A glutamate sat among the isoleucines of a β-strand at this site, with a lysine on another strand and a stretch of helix nearby. The target was a dinitrogenase iron-molybdenum cofactor biosynthesis protein from Candidatus Woesearchaeota, possibly a single domain, and the binder was a nanobody. All structures and binding effects here came from computation, not experiment.

Target: MKVVVSAKSNDIKSEVDPRFGRCRYFIIAHIENKVITSIEIIENTAKELEHGAGTKAAEIVAETGAKVLITGRLGPNAIEALSHFGIQAYSATCDINSAIKDFIDEKLKRI

Starting nanobody: QVQLQESGGGLVQAGGSLRLSCAASGRTSSLSQMAWFRQTPGKEREFVAAIIFTFDEELYADSVKGRLTISRGNAKNTVSLQMNVLKPDDTAVYYCAARDSRGDGEYKYWGQGTQVTVSS

Backbone model:
Amino acid sequence: MKVVVSAKSNDIKSEVDPRFGRCRYFIIAHIENKVITSIEIIENTAKELEHGAGTKAAEIVAETGAKVLITGRLGPNAIEALSHFGIQAYSATCDINSAIKDFIDEKLKRI
Amino acid sequence: QVQLQESGGGLVQAGGSLRLSCAASGRTSSLSQMAWFRQTPGKEREFVAAIIFTFDEELYADSVKGRLTISRGNAKNTVSLQMNVLKPDDTAVYYCAARDSRGDGEYKYWGQGTQVTVSS
Repeated sequence: MKVVVSAKSNDIKSEVDPRFGRCRYFIIAHIENKVITSIEIIENTAKELEHGAGTKAAEIVAETGAKVLITGRLGPNAIEALSHFGIQAYSATCDINSAIKDFIDEKLKRI
Repeated sequence: QVQLQESGGGLVQAGGSLRLSCAASGRTSSLSQMAWFRQTPGKEREFVAAIIFTFDEELYADSVKGRLTISRGNAKNTVSLQMNVLKPDDTAVYYCAARDSRGDGEYKYWGQGTQVTVSS
């Protein structure tokens, strides 16, 4: 299973960035048997846009093939774009490792 | 093609230490991550630890955190697994695995494995 997290830094030990469209990085975690087995980190190029950052960020997440996103807040355009790509969003306000564990344990709230 | 060769396995008493090594050869320039897995007879292969080369990040299974340490070896494209305070439950065949940056997170390259046996 592939999960994308909006991140404040390029480190899995950092915090979830509550800003989806303006986060600096997306961390892509691969989960098997409730364990993170590998990660990938990409820079979020949507953060530089004057307009449409949320929609562009949703496209970037969709290109990863992930169907799960962990972030903090979503605007209406980002919600609509993520829904179009069939991506389910969840809210977290903690470090990324804890957020992923909470998702695996079904403790995160859907957005 | 990438080939992986493990070394350093053996028999050790409980509480003891071992250091495993894995060397990658062949077309290694695209490798982004190397990992250790282990398997006991009758069980599924279990993730142990990984190192992500591009970010110098390490991942650990909860069961080994604090006792096992993955690190880069002295030679290029070599990783080590330092195994301390070994327990009989750590007895397994340890496999080195690697993946490149392209793909869906699957480890594509696997070594033949090295046996670690921890006696009580």

Numbering ran sequentially along each chain, not by an antibody scheme. That glutamate, target Glu40, began in a salt bridge with binder Arg99 of CDR3. Binder Gln33 and Tyr107 hydrogen-bonded to the backbone of the same strand, while framework Phe47 and CDR2 residues Ile52, Phe55 and Leu59 covered it from Val35 to Ile41. Each round edited the parent sequence, meaning the best nanobody so far.

## Round 1

With F55I/S101G/G103Y, the modelled interface improved greatly. In CDR3, Gly103 had only grazed target Glu40, whereas Tyr103 made backbone hydrogen bonds with Lys2 and Glu40 and lay against helical Glu63 and Thr64. Ile55 kept the contact with target Ile41 but lost Asn10, and position 101 stayed marginal. The tyrosine's added surface was the likeliest explanation, though no edit was isolated. This became the parent sequence.

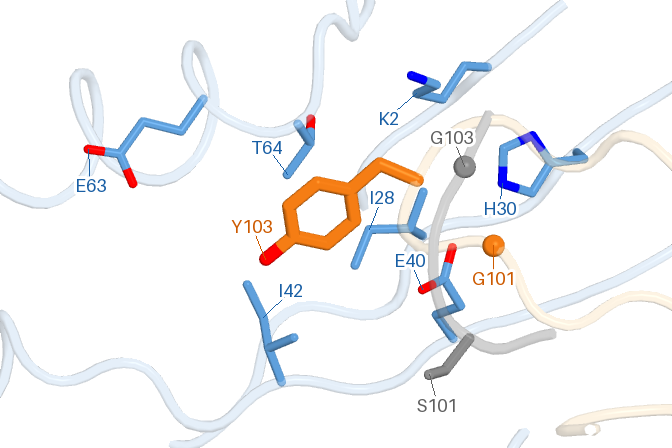
G103Y and S101G near target Lys2, Glu40, Glu63 and Thr64, with the old binder laid onto the new pose (old side chains gray, new orange, target residues blue). Dashes in these pictures mark polar contacts in a single prediction; only those that persist from model to model count as bonds in the text.

## Round 2

E57Q/Y107G ranked far lower. Gln57 in CDR2 removed a like-charge pairing with target Asp11, but Gly107 in CDR3 lost the hydrogen bond to the Thr37 backbone. The nanobody adopted another pose, with Gln57 bonded to the backbone of target Leu74, perhaps because Tyr107 had helped hold it in register. The parent sequence stayed.

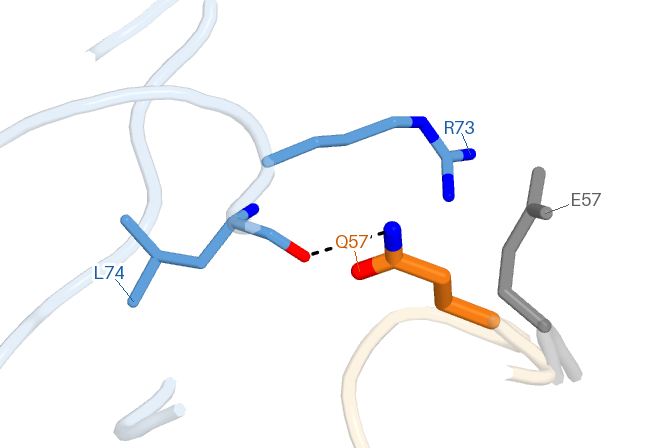
E57Q beside target Arg73 and Leu74, with the old binder laid onto the new pose.

## Round 3

Computed binding fell sharply with Y103N/D104N, and the pair was dropped. No reliable pose emerged. Binder Asp104 had only skimmed target His30 and Glu40, so losing the ring against Glu63 and Thr64 seemed the likelier cause.

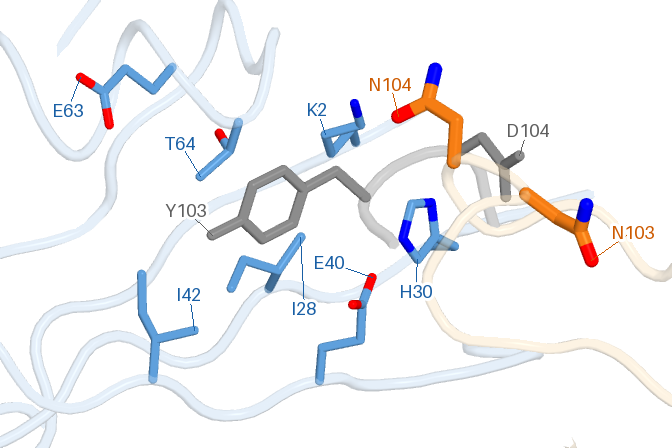
Y103N and D104N laid onto the earlier pose, near target Lys2, His30, Glu40 and Glu63.

## Round 4

I52F/R99Y/D104S was expected to be a much weaker binder and was discarded. It could not be placed with confidence. Tyr99 gave up the salt bridge to target Glu40, and a phenyl ring may have been too bulky where Ile52 had met target Ile39.

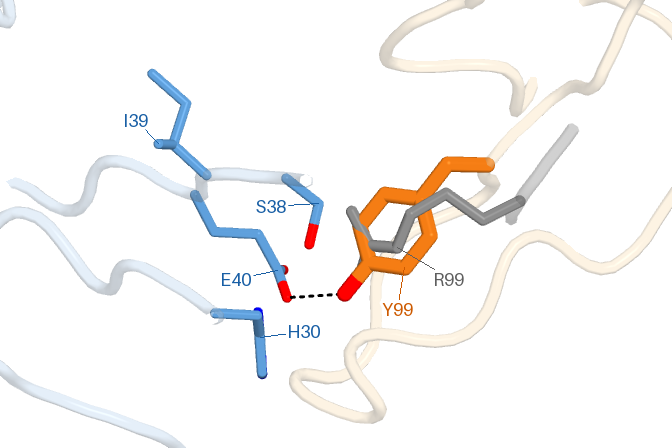
R99Y with target His30, Ser38, Ile39 and Glu40.

## Round 5

R99N/D104L/G105S also ranked far below the parent sequence, which stood. Its pose was uncertain. Beyond removing the charge facing target Glu40, the edits put a leucine near His30 and replaced a flexible glycine, either of which might have disturbed CDR3.

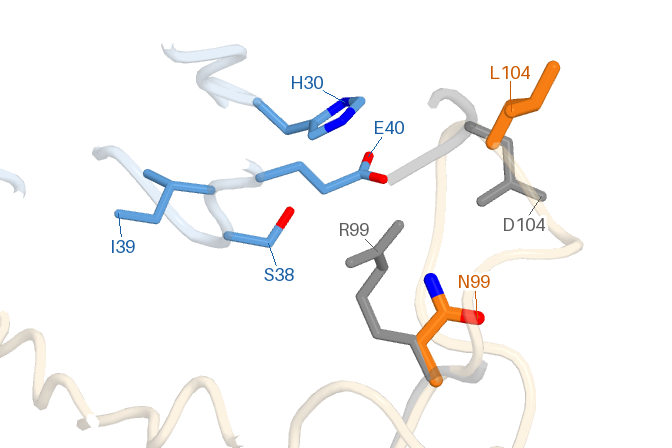
D104L and R99N laid onto the earlier pose, near target His30, Ser38 and Glu40.

## Round 6

R99K/R102G/Y103R left computed binding about level, so the parent sequence was retained. Lys99 preserved the salt bridge with target Glu40 and touched Ser38, while position 102 remained peripheral. Arg103 left the helix, resting on target Ile28 and making backbone hydrogen bonds with Lys2 and His30. Binder Leu59 also reached target Thr37, and these gains may have offset the losses.

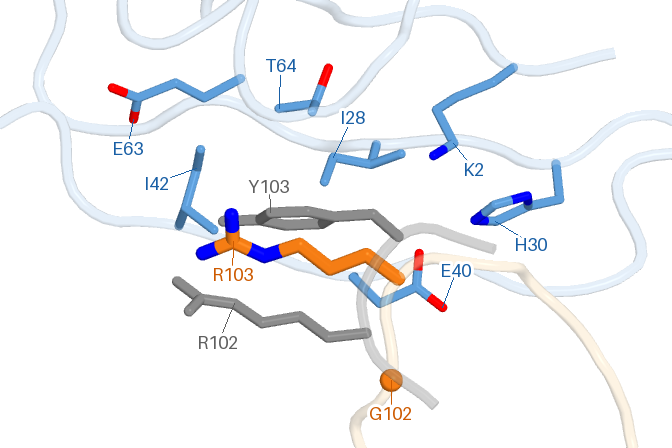
Y103R and R102G among target Lys2, Ile28, His30 and Glu40.

## Round 7

The modelled interface deteriorated badly with I55T/R102K/Y103G, and none was kept. Gly103 lost the backbone bonds and helix contact, while the more polar Thr55 traded target Ile41 for Asn10. Position 102 hardly engaged either way. The result fitted a role for Tyr103, without separating it from Ile55.

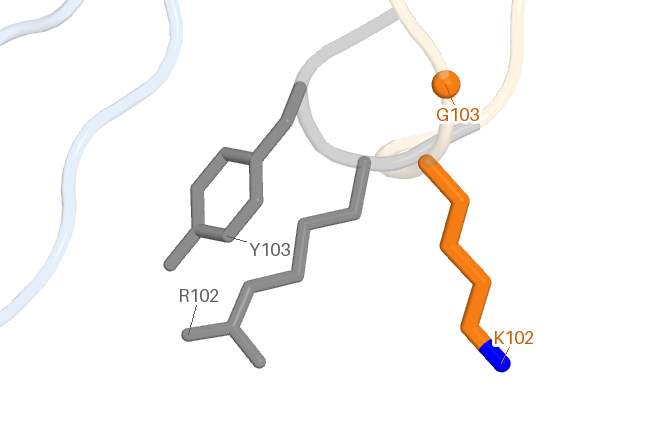
Y103G and R102K, with the old binder laid onto the new pose and no target residue close enough to draw.

## Round 8

E57L/G101S was expected to reduce affinity greatly and was set aside. There was no dependable pose. The old contacts did not explain this, since Leu57 removed a likely repulsion from target Asp11 and Gly101 had scarcely met the target.

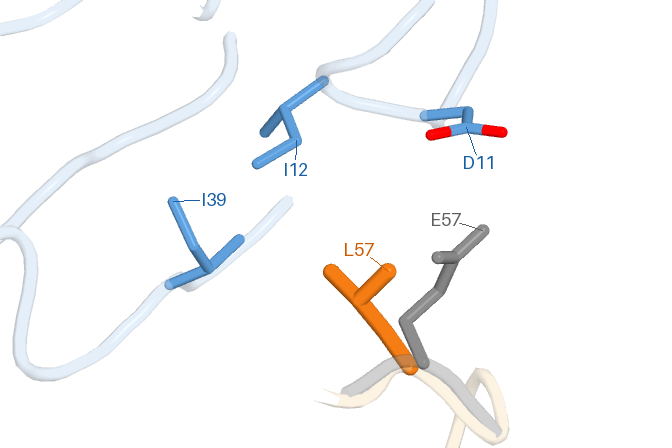
E57L with target Asp11, Ile12 and Ile39.

## Round 9

For L59F/R99Y/D104Y, computed binding went far down, leaving the parent sequence in place. No convincing complex formed. Three new aromatic rings may have crowded the strand where binder Leu59 had met target Ser38 and Arg99 had paired with Glu40.

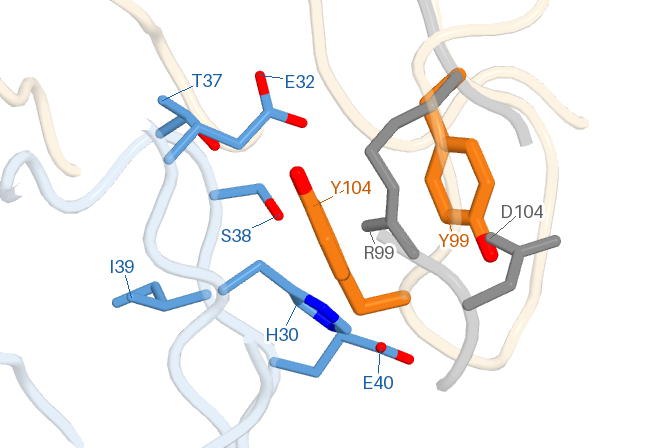
D104Y and R99Y laid onto the earlier pose, near target His30, Ser38 and Glu40.

## Round 10

I52M/R99L/Y103R ranked much lower and was not adopted. Met52 still covered target Ile39, but Leu99 lost the salt bridge and merely brushed Ser38. Arg103 kept the backbone bonds with target Lys2 and Glu40 and leaned on Glu40 instead of the helix. Those bonds alone were apparently insufficient.

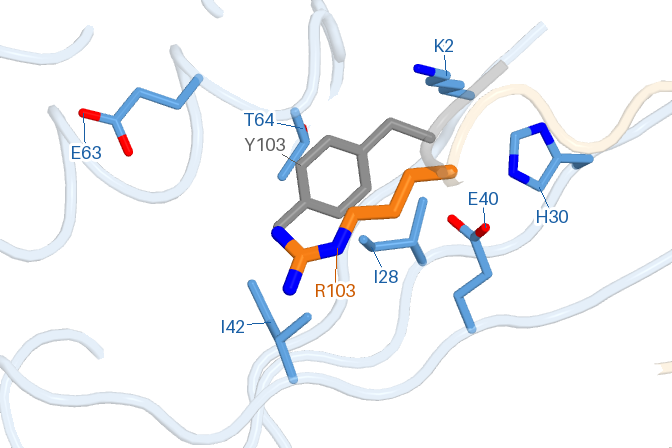
Y103R near target Lys2, Glu40, Glu63 and Thr64.

## Round 11

A much weaker binder was predicted for L59T/G101N/Y107R, so the parent sequence held. The pose was unresolved. Shortening Leu59 over target Ser38 and replacing Tyr107 at Thr37 may have loosened the grip on the strand, while Asn101 may have stiffened the loop.

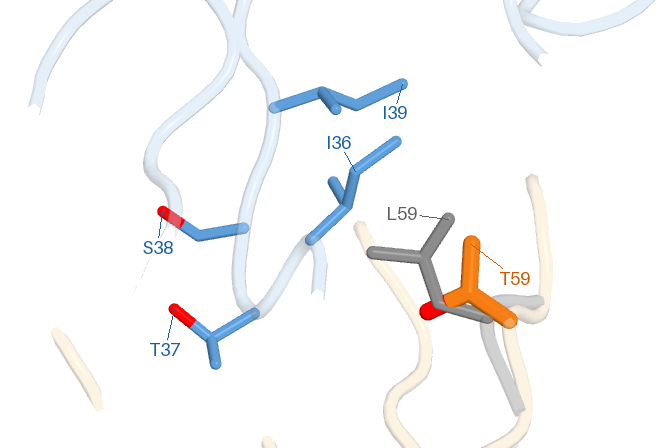
L59T laid onto the earlier pose, beside target Thr37, Ser38 and Ile39.

## Round 12

D104T/Y107S sent computed binding steeply down and was rejected. No trustworthy pose was found. Serine retained a hydroxyl but probably lacked tyrosine's reach to the target Thr37 backbone. Asp104, despite its faint contacts, might also have shaped CDR3.

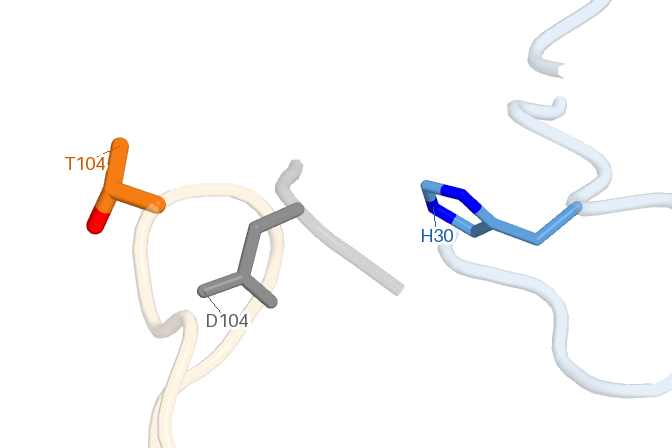
D104T laid onto the earlier pose, next to target His30.

## Round 13

Q33N/R99Q was expected to enhance affinity and became the parent sequence. The contacts did not explain the gain. In CDR1, the shorter Asn33 lost the hydrogen bond to the target Ile39 backbone and its close fit against Ser38. Gln99 surrendered the Glu40 salt bridge and only skimmed Ser38. Smaller side chains may have let their neighbors settle closer, and the salt bridge was dispensable in this combination.

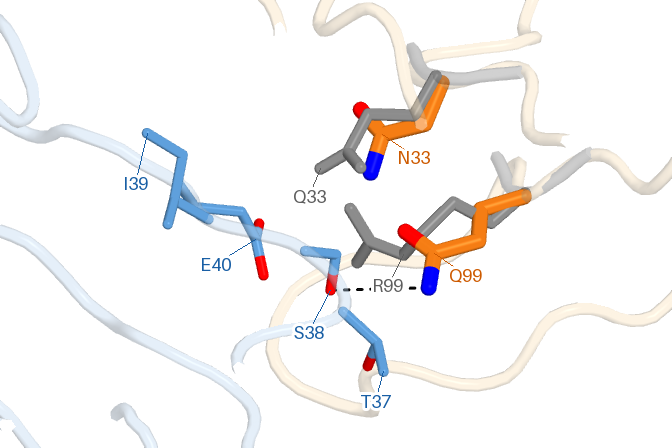
Q33N and R99Q facing target Ser38, Ile39 and Glu40.

## Round 14

E57P/Y107L ranked far below the new parent sequence and was dropped. Its placement was unreliable. Leu107 had no side-chain donor for the target Thr37 backbone, and proline, replacing a glutamate that now rested against target Asp11, could have distorted CDR2.

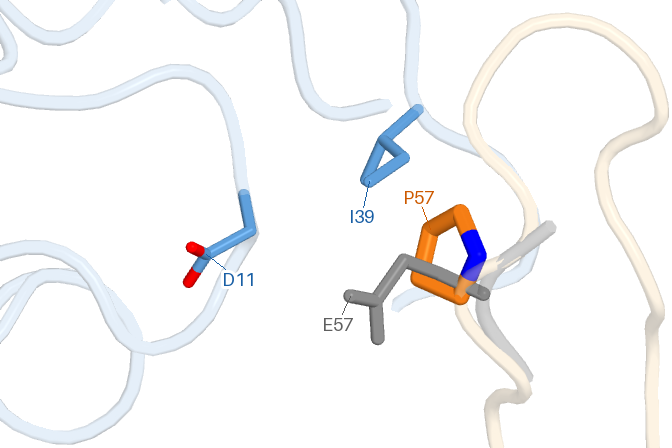
E57P laid onto the earlier pose, near target Asp11 and Ile39.

## Round 15

Under Y103R/D104Q, the modelled interface deteriorated severely, and the parent sequence remained. Arg103 kept the backbone bond with target Lys2 but lost Glu40, Glu63 and Thr64. Gln104 engaged only faintly, and a new contact between binder Tyr107 and target Ser38 apparently could not compensate.

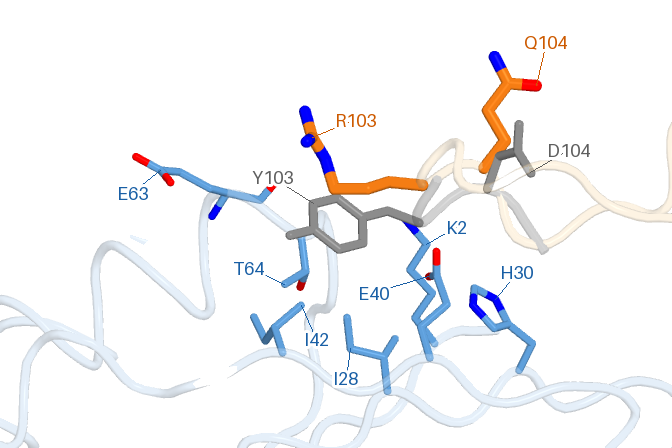
Y103R and D104Q near target Lys2, His30, Glu40 and Glu63.

## Round 16

I55S/L59Y/Y103F was expected to bind far more weakly and was not carried forward. The pose could not be trusted. Ser55 removed hydrophobic bulk from target Ile39 and Ile41, and Tyr59 added bulk at Ser38, so the loss could not be pinned on the missing hydroxyl at 103.

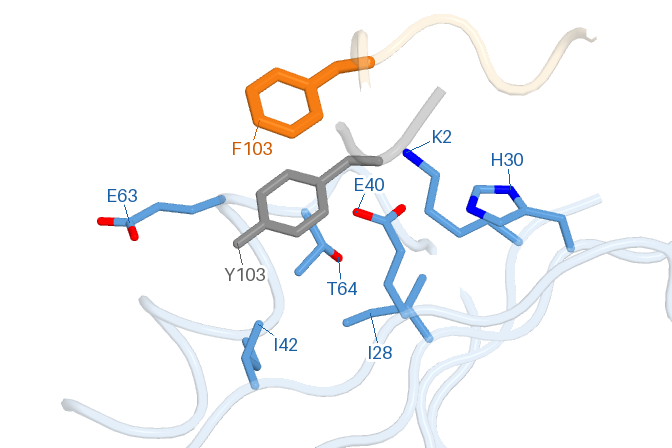
Y103F laid onto the earlier pose, near target Lys2, Glu40, Glu63 and Thr64.

## Round 17

N33Q/Q99K/R102G ranked lower, and the parent sequence stayed. Gln33 regained target Ser38 and the Ile39 backbone bond and added a hydrogen bond to Glu40, with which Lys99 formed a salt bridge. Gly102 remained peripheral, and binder Leu59 reached target Ile39. Tyr103, however, gained target Ile28 while losing Glu63 and its backbone bond with Glu40. That shift may have cost more than the added polar contacts returned.

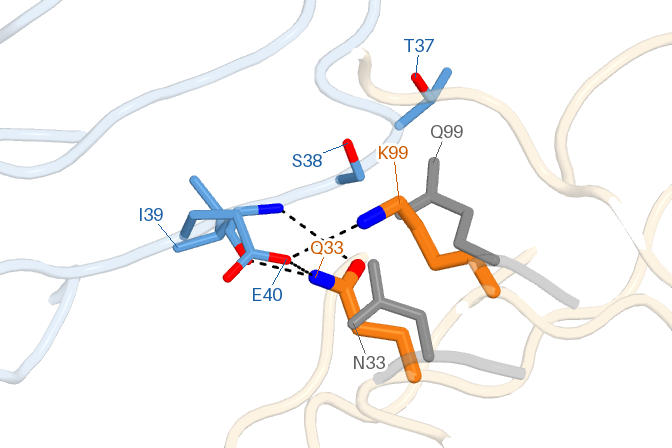
N33Q and Q99K facing target Ser38, Ile39 and Glu40.

## What the target wanted

The best design came from round 13 and carried Q33N/F55I/R99Q/S101G/G103Y. It ranked far above the start, with a confidently predicted interface.

Final nanobody: QVQLQESGGGLVQAGGSLRLSCAASGRTSSLSNMAWFRQTPGKEREFVAAIIFTIDEELYADSVKGRLTISRGNAKNTVSLQMNVLKPDDTAVYYCAAQDGRYDGEYKYWGQGTQVTVSS

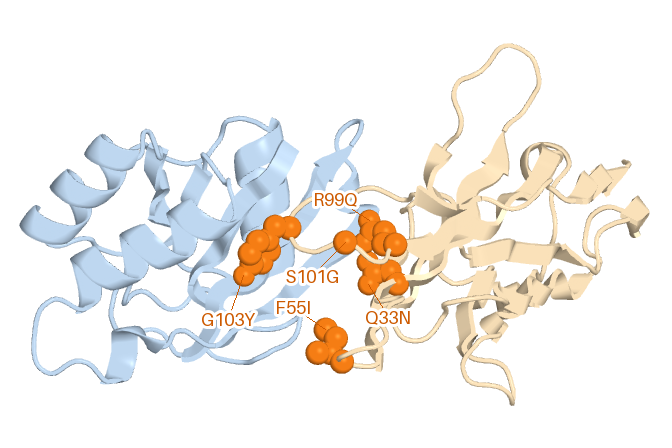
The whole final complex, target pale blue and binder pale orange, with side chains changed from the start as orange spheres.

The predictions favored hydrophobic cover along the target strand: binder Phe47 over Val35 and Thr37, Leu59 over Ser38, Ile52 over Ile39, and Ile55 over Ile39 and Ile41. They also favored two CDR3 tyrosines, Tyr107 bonding to the Thr37 backbone and Tyr103 spanning Lys2, Glu40 and the helix at Glu63 and Thr64. The neutral amides Asn33 and Gln99 together did better than the pairs that salt-bridged Glu40.

Although edits always came in groups, the predictions argued against replacing Tyr107, shrinking Tyr103, putting small polar residues at 55, or adding rings at 52, 59 or 99. Arginine at 103 held level in only one combination. Every variant that changed binder Glu57 or Asp104 ranked far lower, so even an apparent charge clash or a faint contact was no safe invitation to edit.